The target is a MazG nucleotide pyrophosphohydrolase domain-containing protein from Gammaproteobacteria.

Target sequence: MQKFGLDSLRSDKYSSLESEIVKEKATTLGRAGKRLQQAVDHYYANIDGAGETHRQSLINEVTDAVWALILQREFSGFCHQNLEWITEHYDVPPEAINRMGKQPHK

Starting binder: SIEEALRRVEENPSEVADLVRRVSELAPPGDEEIENLILLLIGAADVYMEAVAASGDPEKLEETLDDIGFVLKMIEDRLRRLQQ

In silico complex, binder last:
Amino acid sequence: MQKFGLDSLRSDKYSSLESEIVKEKATTLGRAGKRLQQAVDHYYANIDGAGETHRQSLINEVTDAVWALILQREFSGFCHQNLEWITEHYDVPPEAINRMGKQPHK
Amino acid sequence: SIEEALRRVEENPSEVADLVRRVSELAPPGDEEIENLILLLIGAADVYMEAVAASGDPEKLEETLDDIGFVLKMIEDRLRRLQQ
Repeated sequence: MQKFGLDSLRSDKYSSLESEIVKEKATTLGRAGKRLQQAVDHYYANIDGAGETHRQSLINEVTDAVWALILQREFSGFCHQNLEWITEHYDVPPEAINRMGKQPHK
Repeated sequence: SIEEALRRVEENPSEVADLVRRVSELAPPGDEEIENLILLLIGAADVYMEAVAASGDPEKLEETLDDIGFVLKMIEDRLRRLQQ
């Protein structure tokens, strides 16, 4: 018994193999979003008392999570205005955005 | 709102199909990004319904609802941009 009605929508759009790939993309994309939210929350919870080394670690974790989400959005077919979308939906500290304009380093 | 829609689906999982249908009907034809987002929404909804059918772990159910909400936010943003 098909209780939820999604089969008619699915059969018009993609094969059963493509269905499993799309499920994986949706799950991985959501996980990247959660990672970013957790990094932002952790930053704001800890930044006021942080020494310089800890502060840099907090900023780096947010920046890394932003890049991971951009990468997952690009892998899922969303190649435009990803940073704009992220800053609209997450309270990303300005230092983490500025860090993105800097090349990856040690 | 997205939060309101997710609460209703959480209370009655069968409503997820109606949610997907309503969102799909908002999509303008010919935009590849919105079509891709609709496919992702269907995929997230499938994972949610599979977790419900498996008498799933509450943490897994919450994760799958969060995934649906995440894709809905991307759809909302794309629809807004298409109106510009």

All structures and binding effects here are computational predictions, with no experimental measurements behind them.

## Candidate 1

Q: If we change the binder's glutamate 63 to glutamine, does it lose grip?

A: No, its predicted grip holds. Glu63 only grazes target Lys34, and Gln63 only grazes target Arg31, so this charge seems to matter little. The starting binder remains the template, our best design so far, until a candidate beats it.

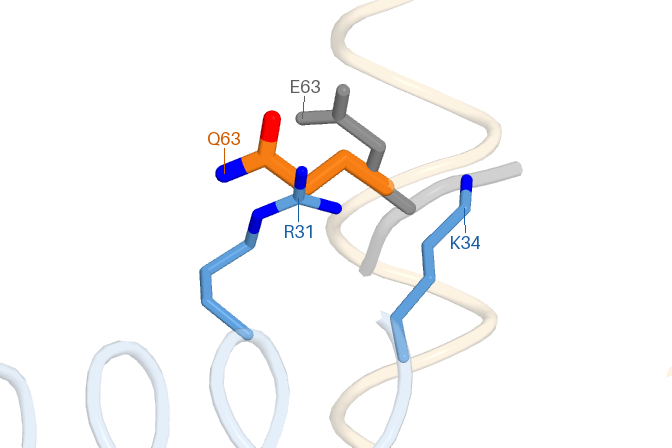
Glutamate 63 to glutamine near Arg31 and Lys34, with the old side chain gray, the new one orange and target residues blue. Each close-up shows one of several predicted models, with close polar atoms joined by dashes; only those that persist from model to model count as bonds in the text.

## Candidate 2

Q: Do alanine 45 to histidine and glutamate 50 to tyrosine improve or worsen binding?

A: They worsen predicted binding sharply. In the template, Ala45 rests against target Leu6, and Glu50 forms a salt bridge with target Lys23. The candidate cannot be placed reliably, so crowding and the lost charge are only suspects.

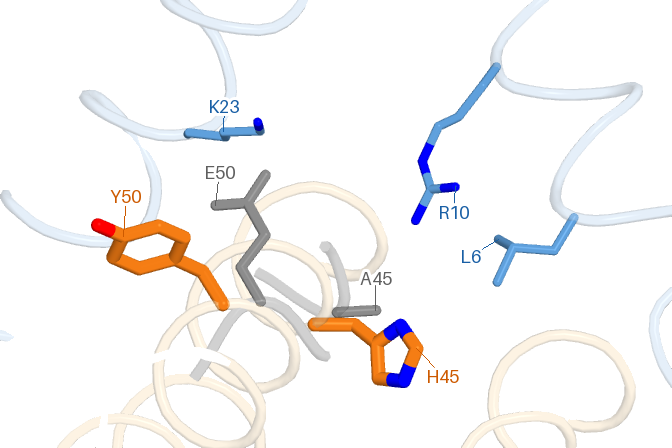
Alanine 45 to histidine and glutamate 50 to tyrosine, with target Leu6, Arg10 and Lys23.

## Candidate 3

Q: What's the verdict on proline 13 to methionine with methionine 49 to leucine?

A: A predicted hindrance. Met49 lies against target Phe4, while Pro13 has no lasting contact. Branched leucine might fit less well than flexible methionine, but the candidate's position is too uncertain to tell.

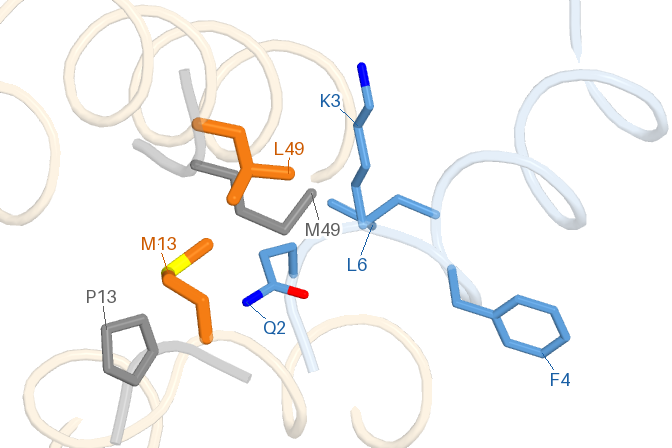
Proline 13 to methionine and methionine 49 to leucine, near target Phe4 and Leu6.

## Candidate 4

Q: Would isoleucine 42 to valine with methionine 74 to leucine loosen the grip?

A: Yes, the modelled grip loosens. Ile42 brushes target Leu9 and Tyr14, and Met74 nestles against target Leu29 and Trp85. Both replacements stay hydrophobic but shorten the reach, which may matter, though no dependable binding arrangement emerges.

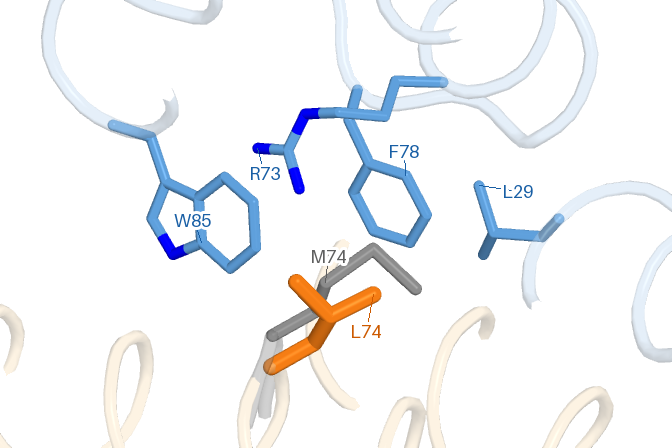
Methionine 74 to leucine, with target Leu29, Phe78 and Trp85.

## Candidate 5

Q: Is binding better or worse with glutamate 33 to aspartate and leucine 37 to tryptophan?

A: Worse, by prediction. Both original side chains lean on target Phe78. Tryptophan may be too bulky there, but the candidate finds no convincing placement and either replacement could be responsible.

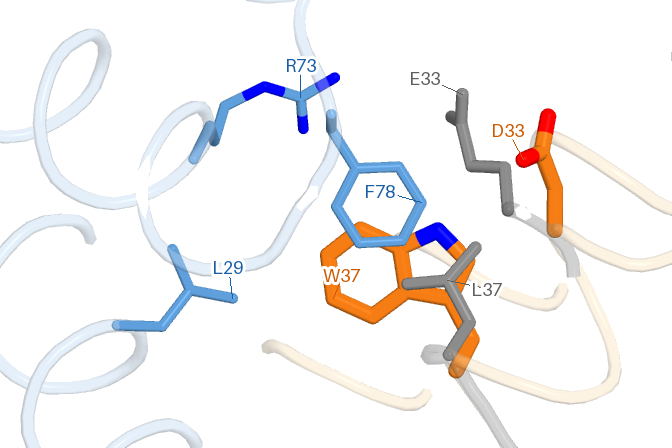
Glutamate 33 to aspartate and leucine 37 to tryptophan, around target Phe78.

## Candidate 6

Q: Is alanine 44 to serine a help, a hindrance or neither?

A: Neither, as modelled. Both small side chains just skim target Ala26. Elsewhere, binder Arg81 loses its salt bridge with target Glu84, at no evident cost.

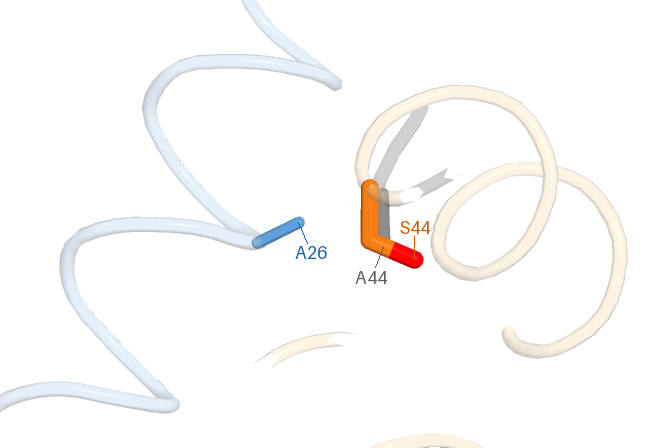
Alanine 44 to serine, beside target Ala26.

## Candidate 7

Q: With glutamate 33 to tryptophan and aspartate 67 to phenylalanine, does the grip slip?

A: Yes, the predicted grip is far weaker. Glu33 sits against target Phe78, and Asp67 lightly touches target Ala26, Thr27, Gly30 and Arg31. Large rings may not fit these spots, although the candidate's placement is too doubtful to show it.

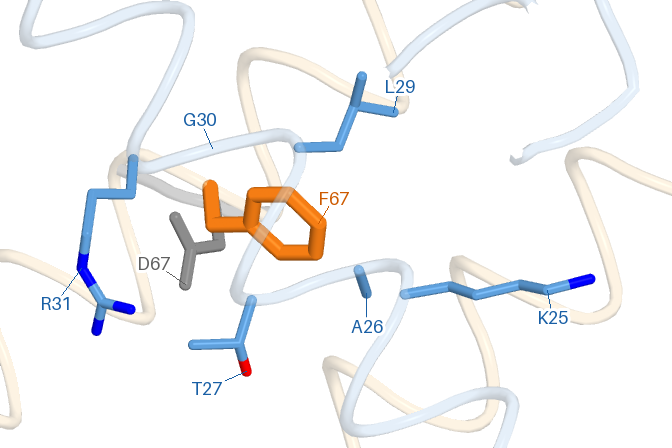
Aspartate 67 to phenylalanine, overlaid on the earlier design's pose, near target Ala26, Thr27, Gly30 and Arg31.

## Candidate 8

Q: Does arginine 81 to glutamate improve or worsen binding?

A: Neither; it looks neutral in the prediction. Arg81 hydrogen-bonds to target Gln81 and pairs with target Glu84, whereas the new glutamate keeps no stable contact. Those polar links appear dispensable, perhaps because water competes for them.

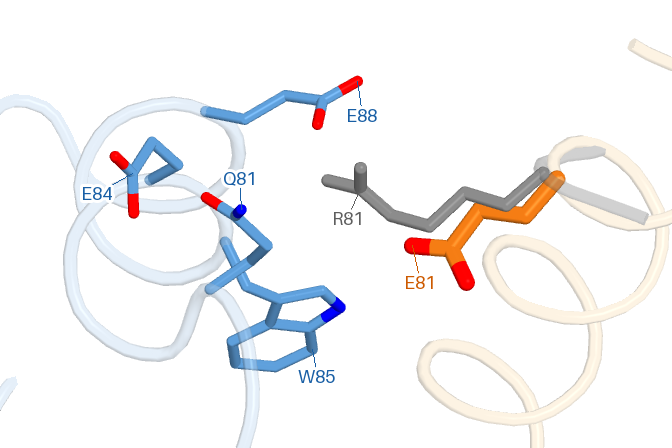
Arginine 81 to glutamate, with target Gln81, Glu84 and Glu88.

## Candidate 9

Q: How would you judge asparagine 36 to arginine with valine 71 to isoleucine?

A: A predicted help, and this becomes the template. Asn36 hydrogen-bonds to the backbone of target Ser76 and touches Phe78; the longer Arg36 lies along target Gly77 and Phe78. Ile71 reaches target Ala26, where valine has no consistent contact, and binder Met74 now meets Phe78 too. Fuller packing is a plausible cause, though the replacements can't be credited separately.

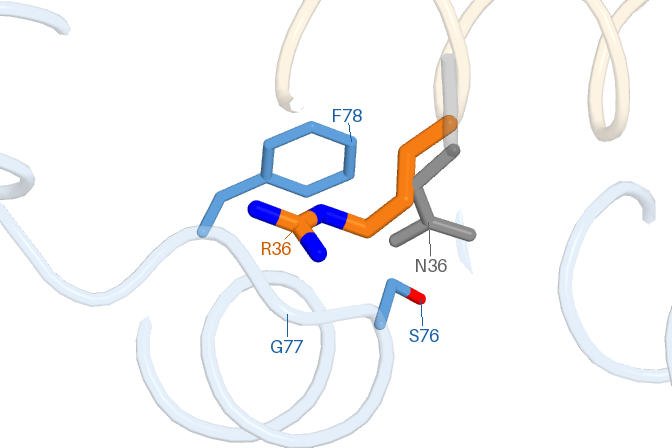
Asparagine 36 to arginine, beside target Ser76, Gly77 and Phe78.

## Candidate 10

Q: Would glutamate 33 to aspartate with leucine 37 to serine cost any grip?

A: No, the computed grip tightens, and both replacements enter the template. Asp33 keeps the contact with target Phe78, while Ser37 largely gives up leucine's. Binder Arg36 gains a hydrogen bond to the backbone of target Gly77, perhaps because smaller neighbours let it settle. Asp33 also appears in candidate 5, which casts suspicion on the tryptophan there, although the templates differ.

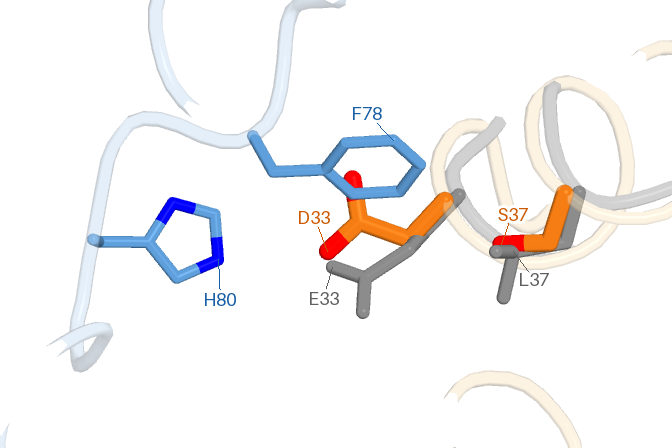
Glutamate 33 to aspartate and leucine 37 to serine, with target Phe78 and His80.

## Candidate 11

Q: Do arginine 21 to leucine and phenylalanine 70 to glycine strengthen or weaken binding?

A: They weaken predicted binding greatly. Position 21 merely trades target Phe4 for Gly5. Phe70, however, fills a patch formed by target Leu29, Gly30, Gly33, Leu69 and Trp85, which glycine leaves empty. Binder Val47 and Ile71 lose contacts too. The missing ring is the likelier cause, though it isn't tested alone.

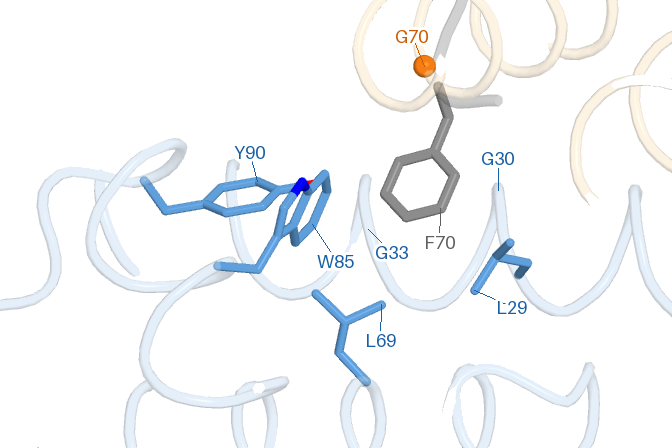
Phenylalanine 70 to glycine, with target Leu29, Gly30, Gly33, Leu69 and Trp85.

## Candidate 12

Q: What's your verdict on lysine 73 to methionine?

A: It helps in the prediction, so Met73 joins the template. Lys73 hardly reaches target His89, while methionine settles against target Trp85, His89 and Tyr90. A flexible, uncharged side chain probably suits these aromatic rings because it covers them without burying a charge.

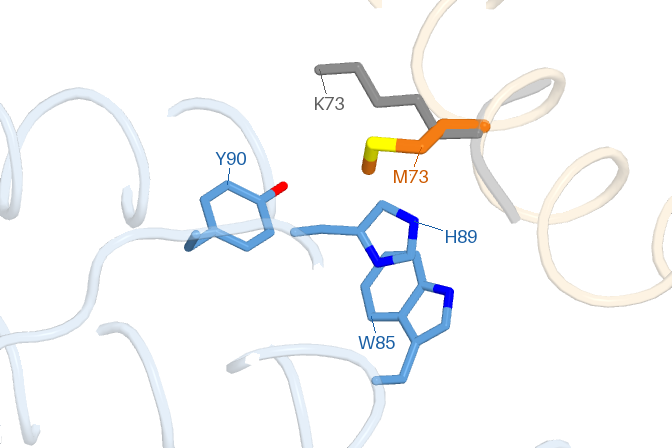
Lysine 73 to methionine, with target Trp85, His89 and Tyr90.

## Candidate 13

Q: Does the hold weaken with valine 20 to alanine and arginine 80 to glutamine?

A: No, the modelled hold stays about the same. Ala20 retains only a trace of valine's contact with target Leu9, and Gln80 drops arginine's faint touch on target His89. Neither contact seems essential, and the template stands.

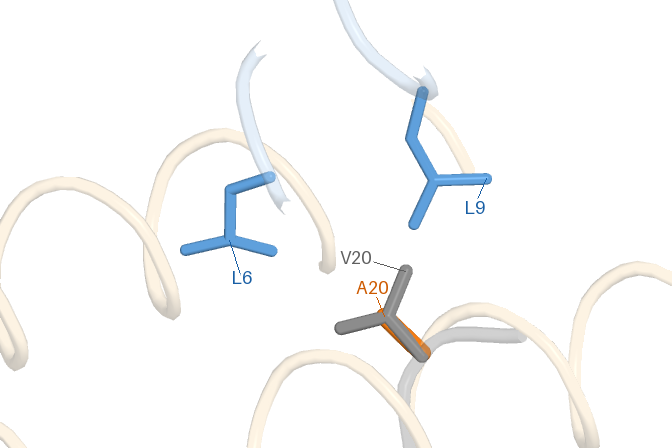
Valine 20 to alanine, near target Leu6 and Leu9.

## Candidate 14

Q: Is alanine 44 to glycine better or worse for binding?

A: Neither, by prediction. Like alanine and serine, glycine only brushes target Ala26, so this position appears to tolerate various small residues. Binder Arg81 again loses its bridge to target Glu84.

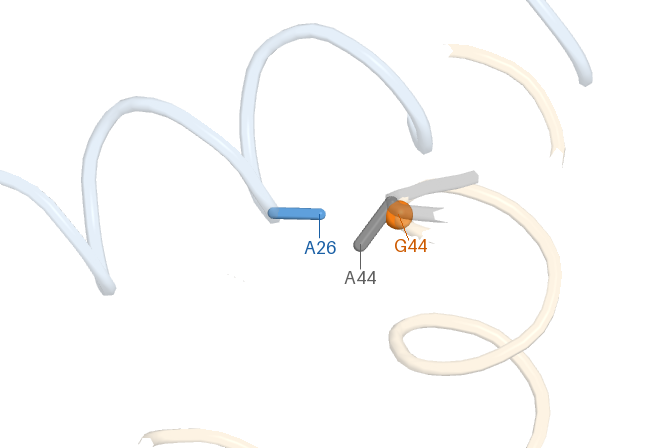
Alanine 44 to glycine, beside target Ala26.

## Candidate 15

Q: Does aspartate 67 to leucine help, hinder or do neither?

A: It is a large predicted hindrance. Aspartate skims the target helix from Ala26 to Arg31; leucine presses on Ala26 and Thr27, and binder Val47 loses its own contact with Thr27. Together with candidate 7, this suggests that hydrophobic bulk here disturbs the fit, or that the negative charge near target Arg31 is useful.

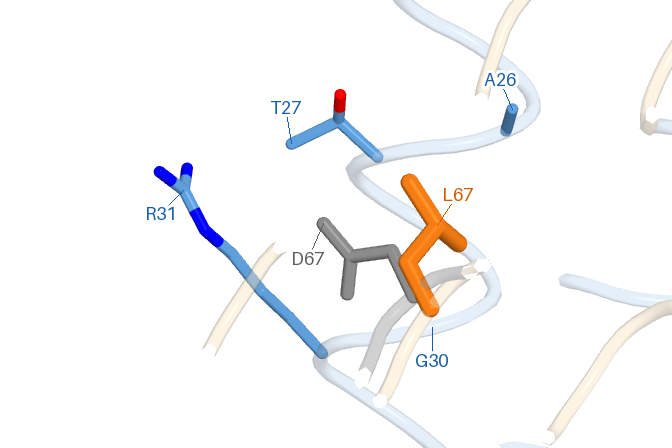
Aspartate 67 to leucine, with target Ala26, Thr27, Gly30 and Arg31.

## Candidate 16

Q: If we change aspartate 46 to phenylalanine, does the binder lose grip?

A: Yes, the predicted grip loosens dramatically. Asp46 forms a salt bridge with target Arg10 and rests against Lys23. Phenylalanine contacts target Leu6 instead, the binder shifts, and its Arg36 loses a hydrogen bond to the backbone of target Ser76. The acid probably anchors the binder at this positively charged spot.

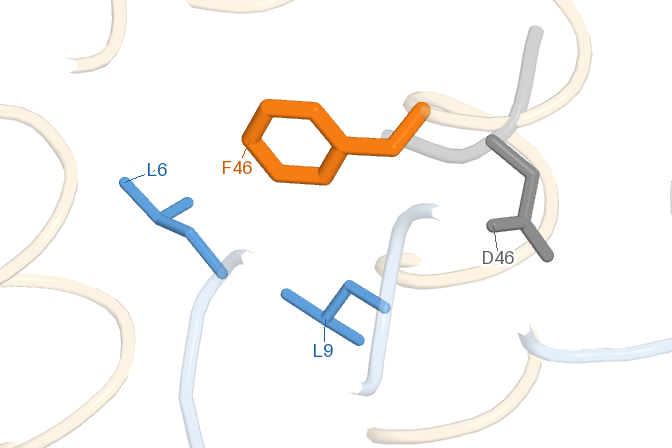
Aspartate 46 to phenylalanine, with the old binder overlaid on the new pose, near target Leu6 and Leu9.

## Candidate 17

Q: Do aspartate 77 to serine and glutamine 83 to alanine improve or worsen binding?

A: They improve computed binding, and the template takes both. Asp77 hydrogen-bonds to target Trp85 and touches His89, but sits near the negative Glu88. Serine keeps the hydrogen bond without the repulsion, a likely explanation. Position 83 stays clear of the target either way, though alanine could contribute by stabilizing the helix.

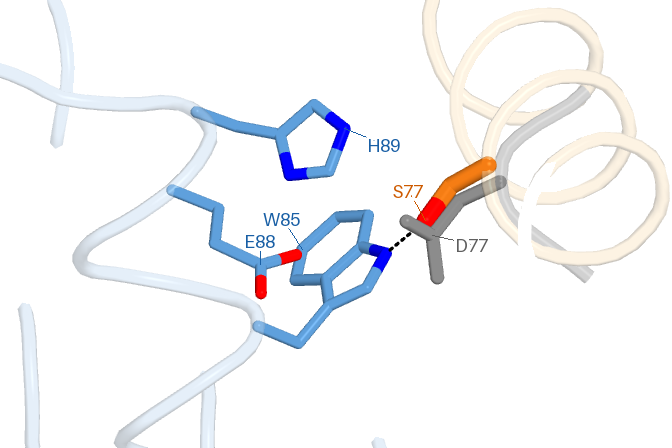
Aspartate 77 to serine, with target Trp85, Glu88 and His89.

## Candidate 18

Q: What's the verdict on valine 20 to leucine with aspartate 67 to leucine?

A: A hindrance, as modelled, so the template stays. Leu20 meets target Leu6 and Leu9 just as valine does. Leu67 swaps aspartate's contact with target Gly30 for Ala26 and Thr27, while binder Ala45, Val47 and Phe70 each lose some packing. Candidate 15 makes Leu67 the main suspect.

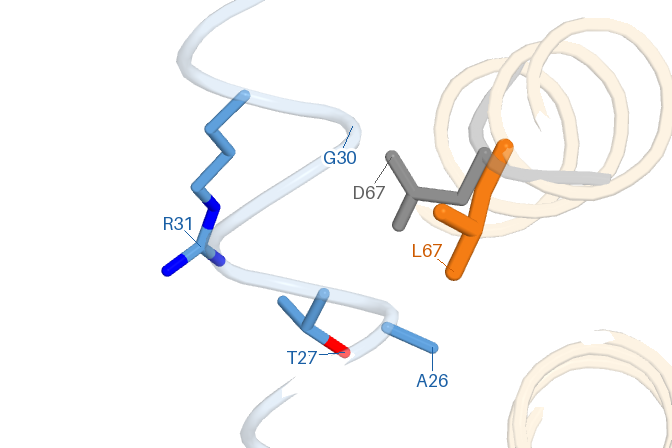
Aspartate 67 to leucine, with target Ala26, Thr27, Gly30 and Arg31.

## What this target wants

The best design is candidate 17, predicted to bind far better than the start. It carries Asp33, Arg36, Ser37, Ile71, Met73, Ser77 and Ala83.

Final binder: SIEEALRRVEENPSEVADLVRRVSELAPPGDEDIERSILLLIGAADVYMEAVAASGDPEKLEETLDDIGFILMMIESRLRRLAQ

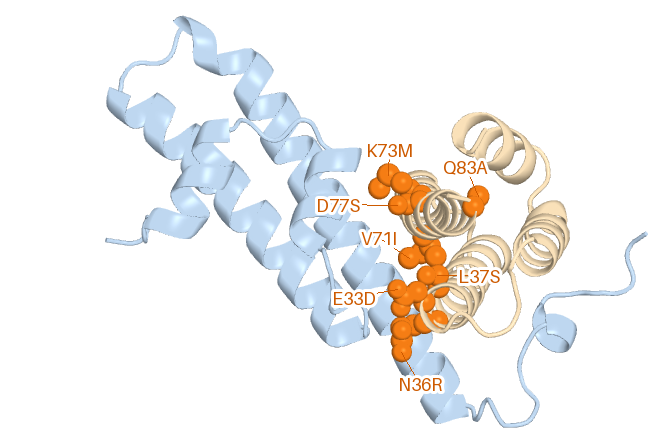
The final complex, with the target pale blue, the binder pale orange and the replaced side chains as orange spheres.

The predictions favor a hydrophobic centre, with binder Phe70 over target Gly30 and Gly33, and Leu40, Ile71 and Met74 against target Leu29. Methionine at 73 suits the target's aromatic Trp85, His89 and Tyr90. Around the target's Phe78 loop, they favor binder Arg36 accompanied by the smaller Asp33 and Ser37.

Charge appears most useful at binder Asp46, opposite target Arg10. Binder Glu50 and Asp66 also pair with target Lys23 and Lys34, though neither is tested alone. At 77, a small neutral side chain can bond to target Trp85 without repelling Glu88.

Binder positions 44, 63 and 81 tolerate the replacements tried. The predictions argue against hydrophobic bulk at 46 and 67 and, less certainly, against tryptophan at 33 or 37 and removing the ring at 70.